# Tuning a helical minibinder against a Pseudomonas CdiI-domain protein

The target was a CdiI immunity protein domain-containing protein from Pseudomonas, and the binder was a 68-residue minibinder with three helices. Every structure here was modeled, and every binding outcome is a prediction from those models rather than a measurement.

Target sequence: MMLKDPFLNVPFDPSLKWFIGVFDVYDREQDLGEELEKYNPNEHADREELIKNYALSLDYLSYRHKYALVEALKCCLSDKDYDFQSLFEIGEGEAASWPRSEWYNLEKPRDFLADVYQFARIIWMEDLQKASLEDPSTW

Starting design: RLPASQLNYILWHLYRVAARRAKEVKDPEKREAVERLAEKLRQLRSGKIDDDTVKEAIEEVQELIESQ

Co-folded model of the target and the binder:
């Protein structure tokens, strides 16, 4: 992909972690952690709130970056063998933590990311439509 | 003004870029410089994060990348 990272002059990596990185509260337990602890990601209404107001609050991404992320997510959702819980796994020695215990073993993690896809197509509709009129190979 | 959660994520993203780069750099002096930057980025996440902090971090990571 020729598209550059939104902040650095390196290739953009459209990892699905862009959607969940906002939930990493490591070293921010007393402000961000307390805010996000209020939401149980296994509860339907809370999951919807987390997606709309946090996962998709990526205003620093251009319409091209949003398109690349949505396409990557679509591809992963089409892969029946893709393990969506792996996005929330924290490796040994990795400086990361989630706001509540439920994040470490989500109920129906594929459905969580499917909901992210559904809301992204609504909330980012104009950005995605703008990107669809272009040829990504020219980016 | 970006929300605190997004500013924290940007620093985490920069940390991940720097940490990954440190594993790829073979020159010990350059690797040590990248490791020092990654540690600095990790420490910034524990403080009060604002837009200026994040902008400075972006510039610092970019400068390190360009010096490679």
């Amino acid at each position: 992909m020729m598209l550059k990272d939104p902040f650095l002059n390196v290739p953009f990596d459209p990892s699905l972690k862009w959607f969940i990185g906002v939930f990493d509260v490591y070293d921010r337990e007393q402000d961000l952690g307390e805010e996000l602890e209020k939401y149980n990601p296994n509860e339907h209404a809370d999951r919807e709130e987390l997606i709309k107001n946090y996962a998709l609050s990526l205003d620093y991404l251009s319409y091209r970056h949003k398109y690349a992320l949505v396409e990557a997510l679509k591809c992963c959702l089409s892969d029946k063998d893709y393990d969506f819980q792996s996005l929330f796994e924290i490796g040994e020695g990795e400086a990361a933590s989630w706001p509540r215990s439920e994040w470490y073993n989500l109920e129906k993690p594929r459905d969580f990311l499917a909901d992210v896809y559904q809301f992204a197509r609504i909330i980012w509709m104009e950005d995605l439509q703008k990107a669809s009129l272009e040829d990504p190979s020219t980016w | 003004r970006l929300p605190a959660s997004q500013l924290n994520y940007i620093l985490w993203h920069l940390y991940r870029v720097a940490a990954r780069r440190a594993k790829e750099v073979k020159d010990p002096e350059k690797r040590e410089a990248v490791e020092r930057l990654a540690e600095k980025l990790r420490q910034l996440r524990s403080g009060k994060i604002d837009d200026d902090t994040v902008k400075e971090a972006i510039e610092e990571v970019q400068e390190l990348i360009e010096s490679q």

The binder's first helix made most of the contacts. Its Gln6 hydrogen-bonded to target Ser57, its Asn8 and Trp12 to target Asp24, and its His13 to target Asp5. Binder Tyr9, Ile10, Leu14 and Val17 covered a largely hydrophobic surface that included target Phe7, Leu8, Trp18 and Tyr60.

From the second helix, Arg42 and Arg45 formed salt bridges with target Asp27 and Asp24, respectively. The third helix lay along the target loop running from Phe7 to Val10.

## Round 1: A4M/Q6D/I65K

With A4M/Q6D/I65K, the binder was predicted to hold the target less firmly. On the first helix, Asp6 still touched target Tyr60 but lost glutamine's hydrogen bonds to target Ser57, perhaps because aspartate is shorter and has no side-chain donor. Binder positions 4 and 65 kept their contacts, though neither can be excluded as a cause. The starting sequence remained the working design.

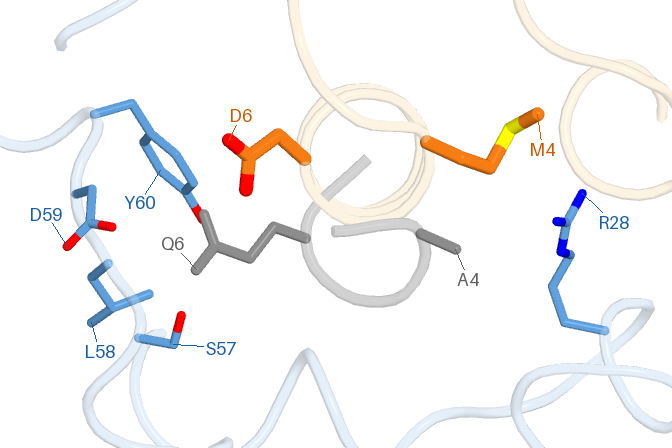
Q6D and A4M near target Arg28, Ser57 and Tyr60, with old side chains in gray, new ones in orange and target residues in blue. In every panel, a dashed line is a polar contact in that particular model; a bond that most other predictions lack is treated as absent in the text.

## Round 2: R45Y/I49Q

After R45Y/I49Q, predicted affinity was lower. A neutral tyrosine on the second helix could not replace arginine's salt bridge to target Asp24, and binder Trp12 lost its hydrogen bond to that aspartate too. In the following loop, Gln49 gave up isoleucine's packing against target Arg28. Neither mutation was kept.

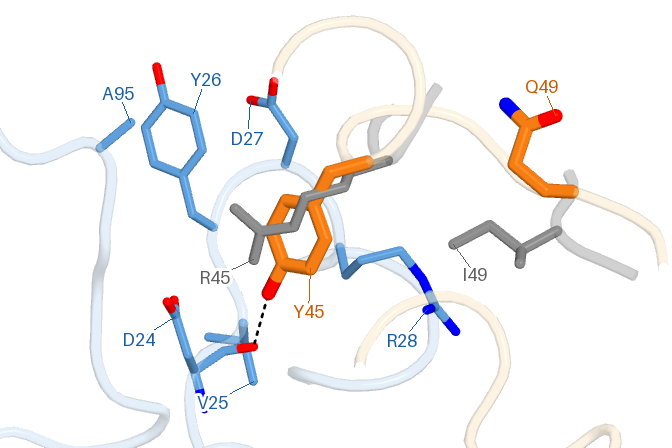
R45Y and I49Q beside the target stretch from Asp24 to Arg28.

## Round 3: Q6L/I58W

The Q6L/I58W variant's computed affinity, compared with the working design's, was far lower, and it was dropped. It could not be placed reliably on the target, so its contacts are unknown. Leucine lacks the polar group that had bonded to target Ser57, and tryptophan may have been too bulky where the third helix met target Phe7.

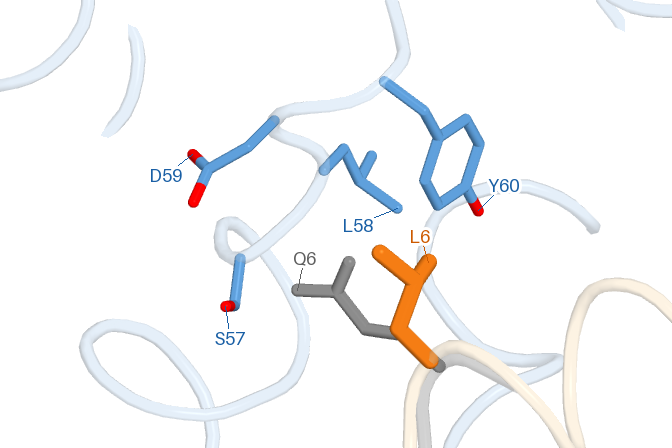
Q6L laid onto the earlier design's pose, beside target Ser57 through Tyr60.

## Round 4: R20K/I49Q/Q62L

Modeled with R20K/I49Q/Q62L, the binder fell far short of the working design and was set aside. No dependable binding arrangement emerged. Previously, binder Arg20 had grazed target Asp13, binder Ile49 had rested on target Arg28, and binder Gln62 had hydrogen-bonded to the backbone of target Asn9. A leucine side chain cannot make that bond, which is one possible explanation.

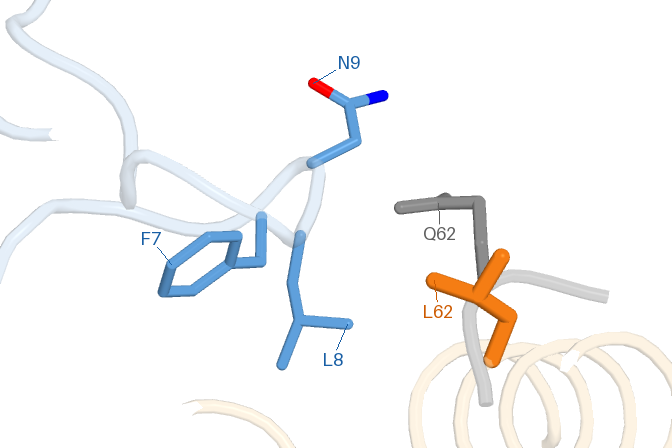
Q62L near target Phe7, Leu8 and Asn9.

## Round 5: A4Q/S46K

As for A4Q/S46K, the binder was predicted to bind much more tightly. Early in the first helix, Gln4 hydrogen-bonded to target Arg28, which alanine had hardly reached. On the second helix, Lys46 sat against target Asp27 as serine had, but brought a complementary charge.

The backbone of binder Gly47 also bonded to target Arg28, while binder Trp12 lost its hold on target Gly21 and Asp24. Either mutation could have driven the gain, and both entered the working design.

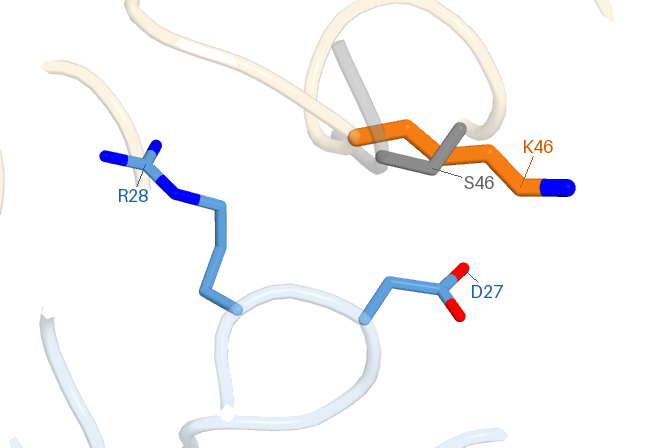
S46K beside target Asp27 and Arg28.

## Round 6: N8Y/G47D/K48R

With N8Y/G47D/K48R, the modeled binder held the target about as firmly. Binder Tyr8 traded asparagine's hydrogen bond to the backbone of target Asp24 for one to that of target Tyr26, and spread onto target Val25 and Arg28. The loop mutations left their contacts with that arginine unchanged. The broader packing brought no net benefit, so the working design stood.

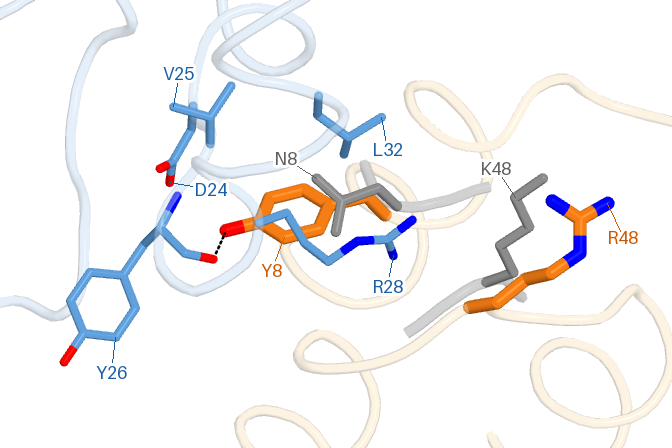
N8Y and K48R near target Asp24, Tyr26, Arg28 and Leu32.

## Round 7: S5R/L41I

After S5R/L41I, predicted affinity was about the same. Where serine had scarcely touched, binder Arg5 packed against target Val22 and Tyr54, paired with target Glu35 and bonded to the backbone of target Asn53. Binder Ile41, like leucine, made no lasting contact. Hydrogen bonds from binder Gln4 and Gln6 disappeared, possibly offsetting the gains. The pair was not adopted.

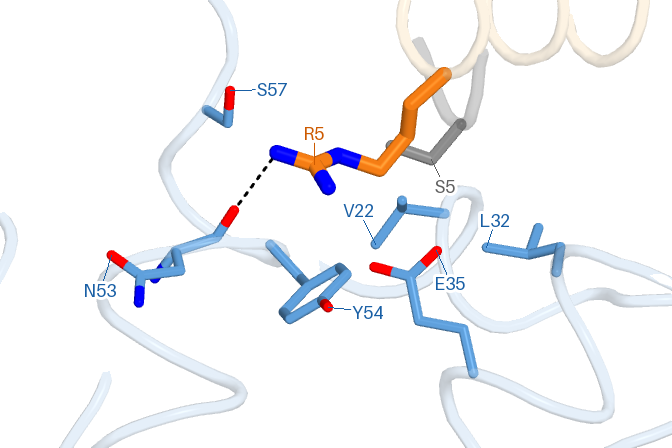
S5R among target Val22, Glu35, Asn53 and Tyr54.

## Round 8: Q6M/V61E

The Q6M/V61E variant's computed affinity roughly matched that of the working design, which stayed in place. Binder Met6 kept contact with target Tyr60 but lost the bonds to target Ser57, suggesting those bonds were not essential here. On the third helix, Glu61 lay against target Leu8 as valine had, presumably through its nonpolar stem.

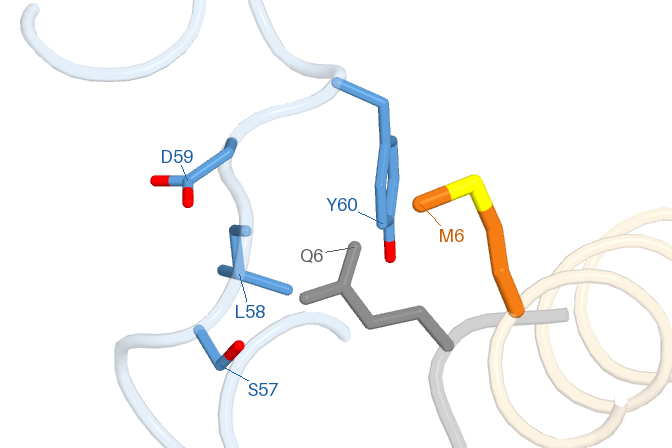
Q6M beside target Ser57, Leu58, Asp59 and Tyr60.

## Round 9: K46Y/I49L

Modeled with K46Y/I49L, the binder performed like the working design, and neither mutation was kept. Binder Tyr46 took over lysine's packing against target Asp27, and binder Leu49 only brushed target Arg28, as isoleucine did by then. A positive charge at binder position 46 therefore seemed dispensable.

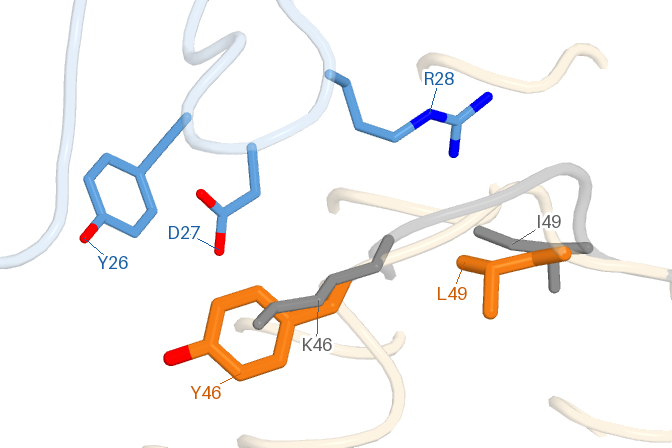
K46Y and I49L near target Tyr26, Asp27 and Arg28.

## Round 10: S5Y/W12L/R45Y

For S5Y/W12L/R45Y, the prediction was looser binding, and the variant was dropped. Binder Tyr5 gained packing around target Tyr54 and hydrogen bonds to target Asn53 and Ser57, while binder Leu12 settled against target Asp24, which tryptophan had only grazed. However, binder Tyr45 exchanged the salt bridge to that aspartate for packing on target Arg28. R45Y is a plausible cause, given round 2, but it was never tried alone.

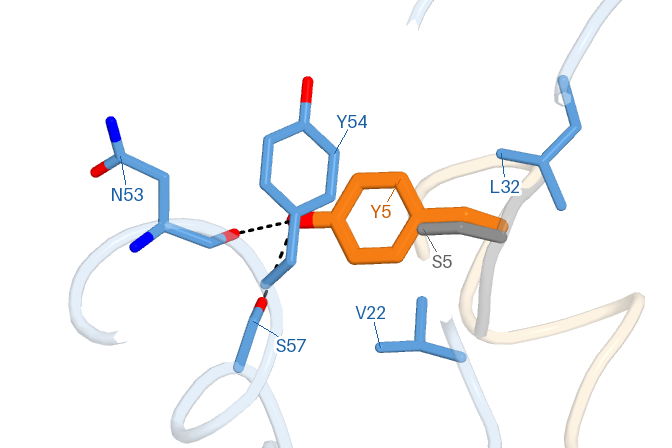
S5Y among target Val22, Leu32, Asn53, Tyr54 and Ser57.

## Round 11: N8D/K46R

With N8D/K46R, the binder was expected to hold the target less firmly. Both mutations nevertheless added salt bridges, binder Asp8 with target Arg28 and binder Arg46 with target Asp27. Asparagine's contacts with target Asp24 and Leu32 vanished, as did hydrogen bonds from binder Gln4 and Gln6. Charged groups pay a price for shedding water, and the new pairs may not have covered these costs. The working design was unchanged.

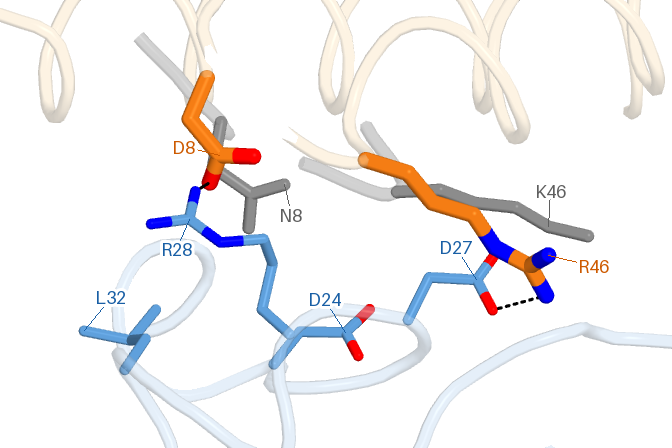
N8D and K46R near target Asp24, Asp27, Arg28 and Leu32.

## Round 12: S5R/Y9G/A19V

After S5R/Y9G/A19V, predicted affinity was higher, and all three joined the working design. Binder Arg5 reached beyond serine to pack against target Tyr54 and bond to target Ser57 and the Asn53 backbone. Binder Gly9 gave up tyrosine's contacts with target Lys17, Trp18 and Gly21, while binder Val19 merely brushed target Glu94.

Elsewhere, binder Gln6 engaged target Asp59, and binder Trp12 met target Lys17. Since S5R had brought no net gain in round 7, removing the tyrosine may have let the first helix settle differently.

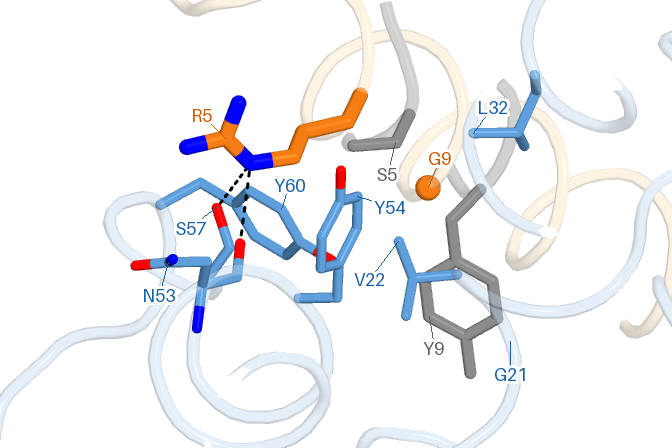
S5R and Y9G near target Gly21, Asn53, Tyr54, Ser57 and Tyr60.

## Round 13: N8I/K23H/R42M

The N8I/K23H/R42M variant's computed affinity was about level with the working design's. Binder Ile8 packed against target Arg28, to which asparagine had been hydrogen-bonded. Binder Met42 stayed on target Tyr26 but lost the salt bridge to target Asp27, and binder His23 lost a faint contact with target Glu92. That bridge seemed expendable in this combination, which was not carried forward.

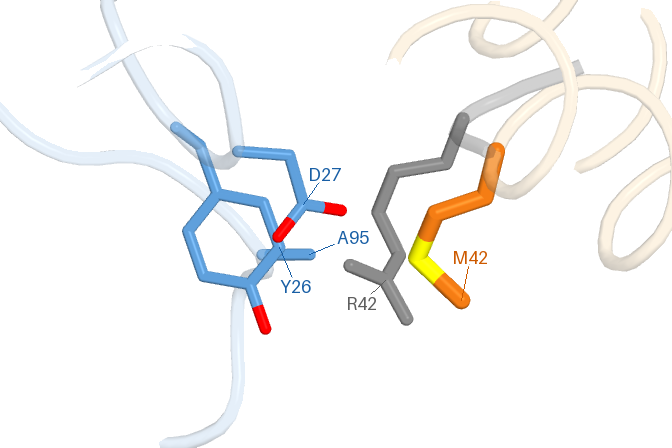
R42M beside target Tyr26, Asp27 and Ala95.

## Round 14: R5L/K23R/Q62W

Modeled with R5L/K23R/Q62W, the binder performed far worse than the working design and was discarded. Binder Leu5 touched target Val22 and Tyr54 but lost arginine's bonds to target Asn53 and Ser57. Binder Trp62 lay on target Leu8 and Asn9 without glutamine's bond to the backbone, and binder Arg23 made no stable contact. Covering polar groups without supplying partners may have been costly at either site.

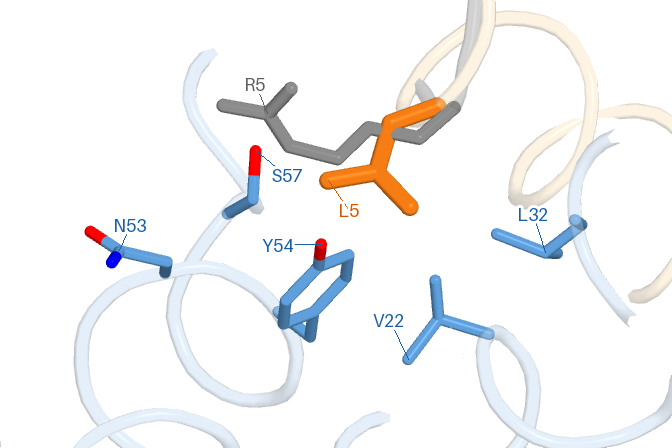
R5L among target Val22, Asn53, Tyr54 and Ser57.

## Round 15: N8L/V34T

As for N8L/V34T, the binder was predicted to bind more tightly, and both mutations were kept. Binder Leu8 replaced a hydrogen bond to target Arg28 with packing, plausibly along the arginine's hydrocarbon stem. The backbone of binder Gly47 regained its bond to that arginine, and binder Arg45 swapped its salt bridge with target Asp24 for a bond to the backbone of target Tyr26. Position 34 on the second helix had no steady target contact before or after, so contacts cannot explain any part it played.

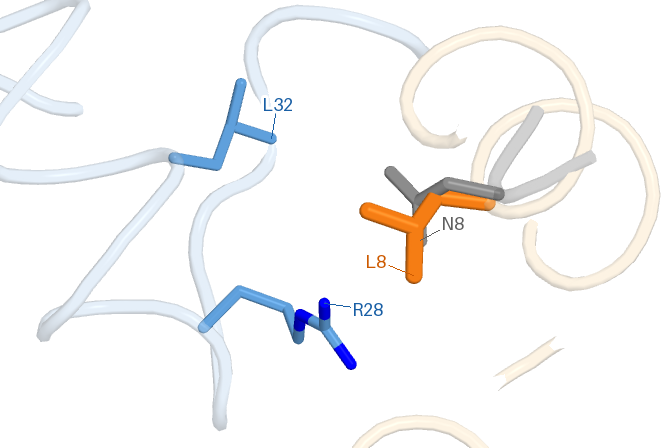
N8L beside target Arg28 and Leu32.

## Round 16: G9F/K23D/R42S

With G9F/K23D/R42S, the modeled binder held the target about as firmly. Binder Phe9 filled the space left by glycine, contacting target Trp18, Gly21, Val22, Leu58 and Tyr60. Meanwhile, binder Ser42 lost the salt bridge to target Asp27, binder Arg5 let go of target Ser57, and binder Asp23 made no lasting contact. Gains and losses may have canceled, and the working design stood.

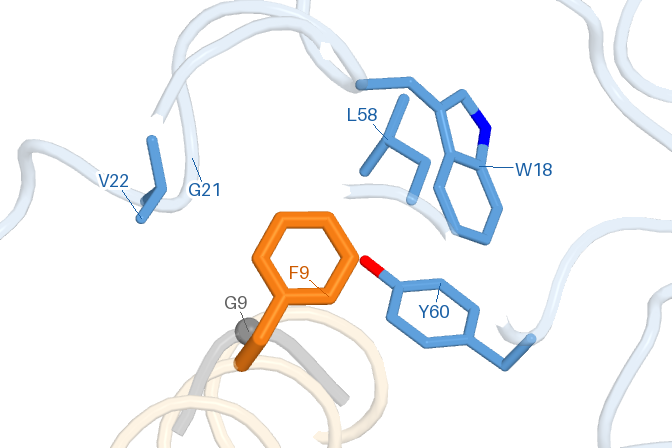
G9F among target Trp18, Gly21, Val22, Leu58 and Tyr60.

## The resulting design

The best design came from round 15. It carried A4Q/S5R/N8L/Y9G/A19V/V34T/S46K and was predicted to bind far better than the start, with a confidently modeled interface.

Final design: RLPQRQLLGILWHLYRVAVRRAKEVKDPEKREATERLAEKLRQLRKGKIDDDTVKEAIEEVQELIESQ

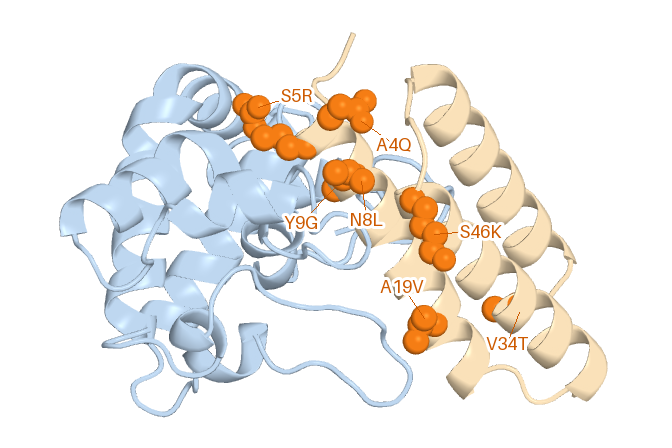
The final complex, with the target in pale blue, the binder in pale orange and side chains that differ from the start as orange spheres.

## What this target wants from a binder

The predictions favored a hydrophobic core of contacts edged by hydrogen bonds. Binder Ile10, Leu14, Val17, Ile58, Val61 and Ile65 covered target Phe7, Leu8, Val10 and Tyr60 in both the starting and final designs, with binder His13 bonding to target Asp5 nearby. Several of these positions were never varied.

On the binder's first helix, the favored combinations had glutamine at 4 and long polar side chains, Arg5 and Gln6, facing target Asn53, Ser57 and Asp59. Leucine at binder position 8 suited target Arg28, although isoleucine and tyrosine variants only broke even. Position 9 did not need a large ring. On the second helix, the best model set Arg42, Arg45 and Lys46 against the target loop containing Asp24 and Asp27, with neutral residues tolerated at binder positions 42 and 46.

The predictions argued against replacing binder Gln62 with a hydrophobic residue or Arg45 with tyrosine. Variants carrying Q6D, N8D, I49Q, R5L or Q6L/I58W also fared worse. Because mutations always came in groups, these warnings apply most firmly to the combinations tried. Extra packing or a new salt bridge did not reliably improve predicted binding, so each is worth weighing against the contacts lost elsewhere.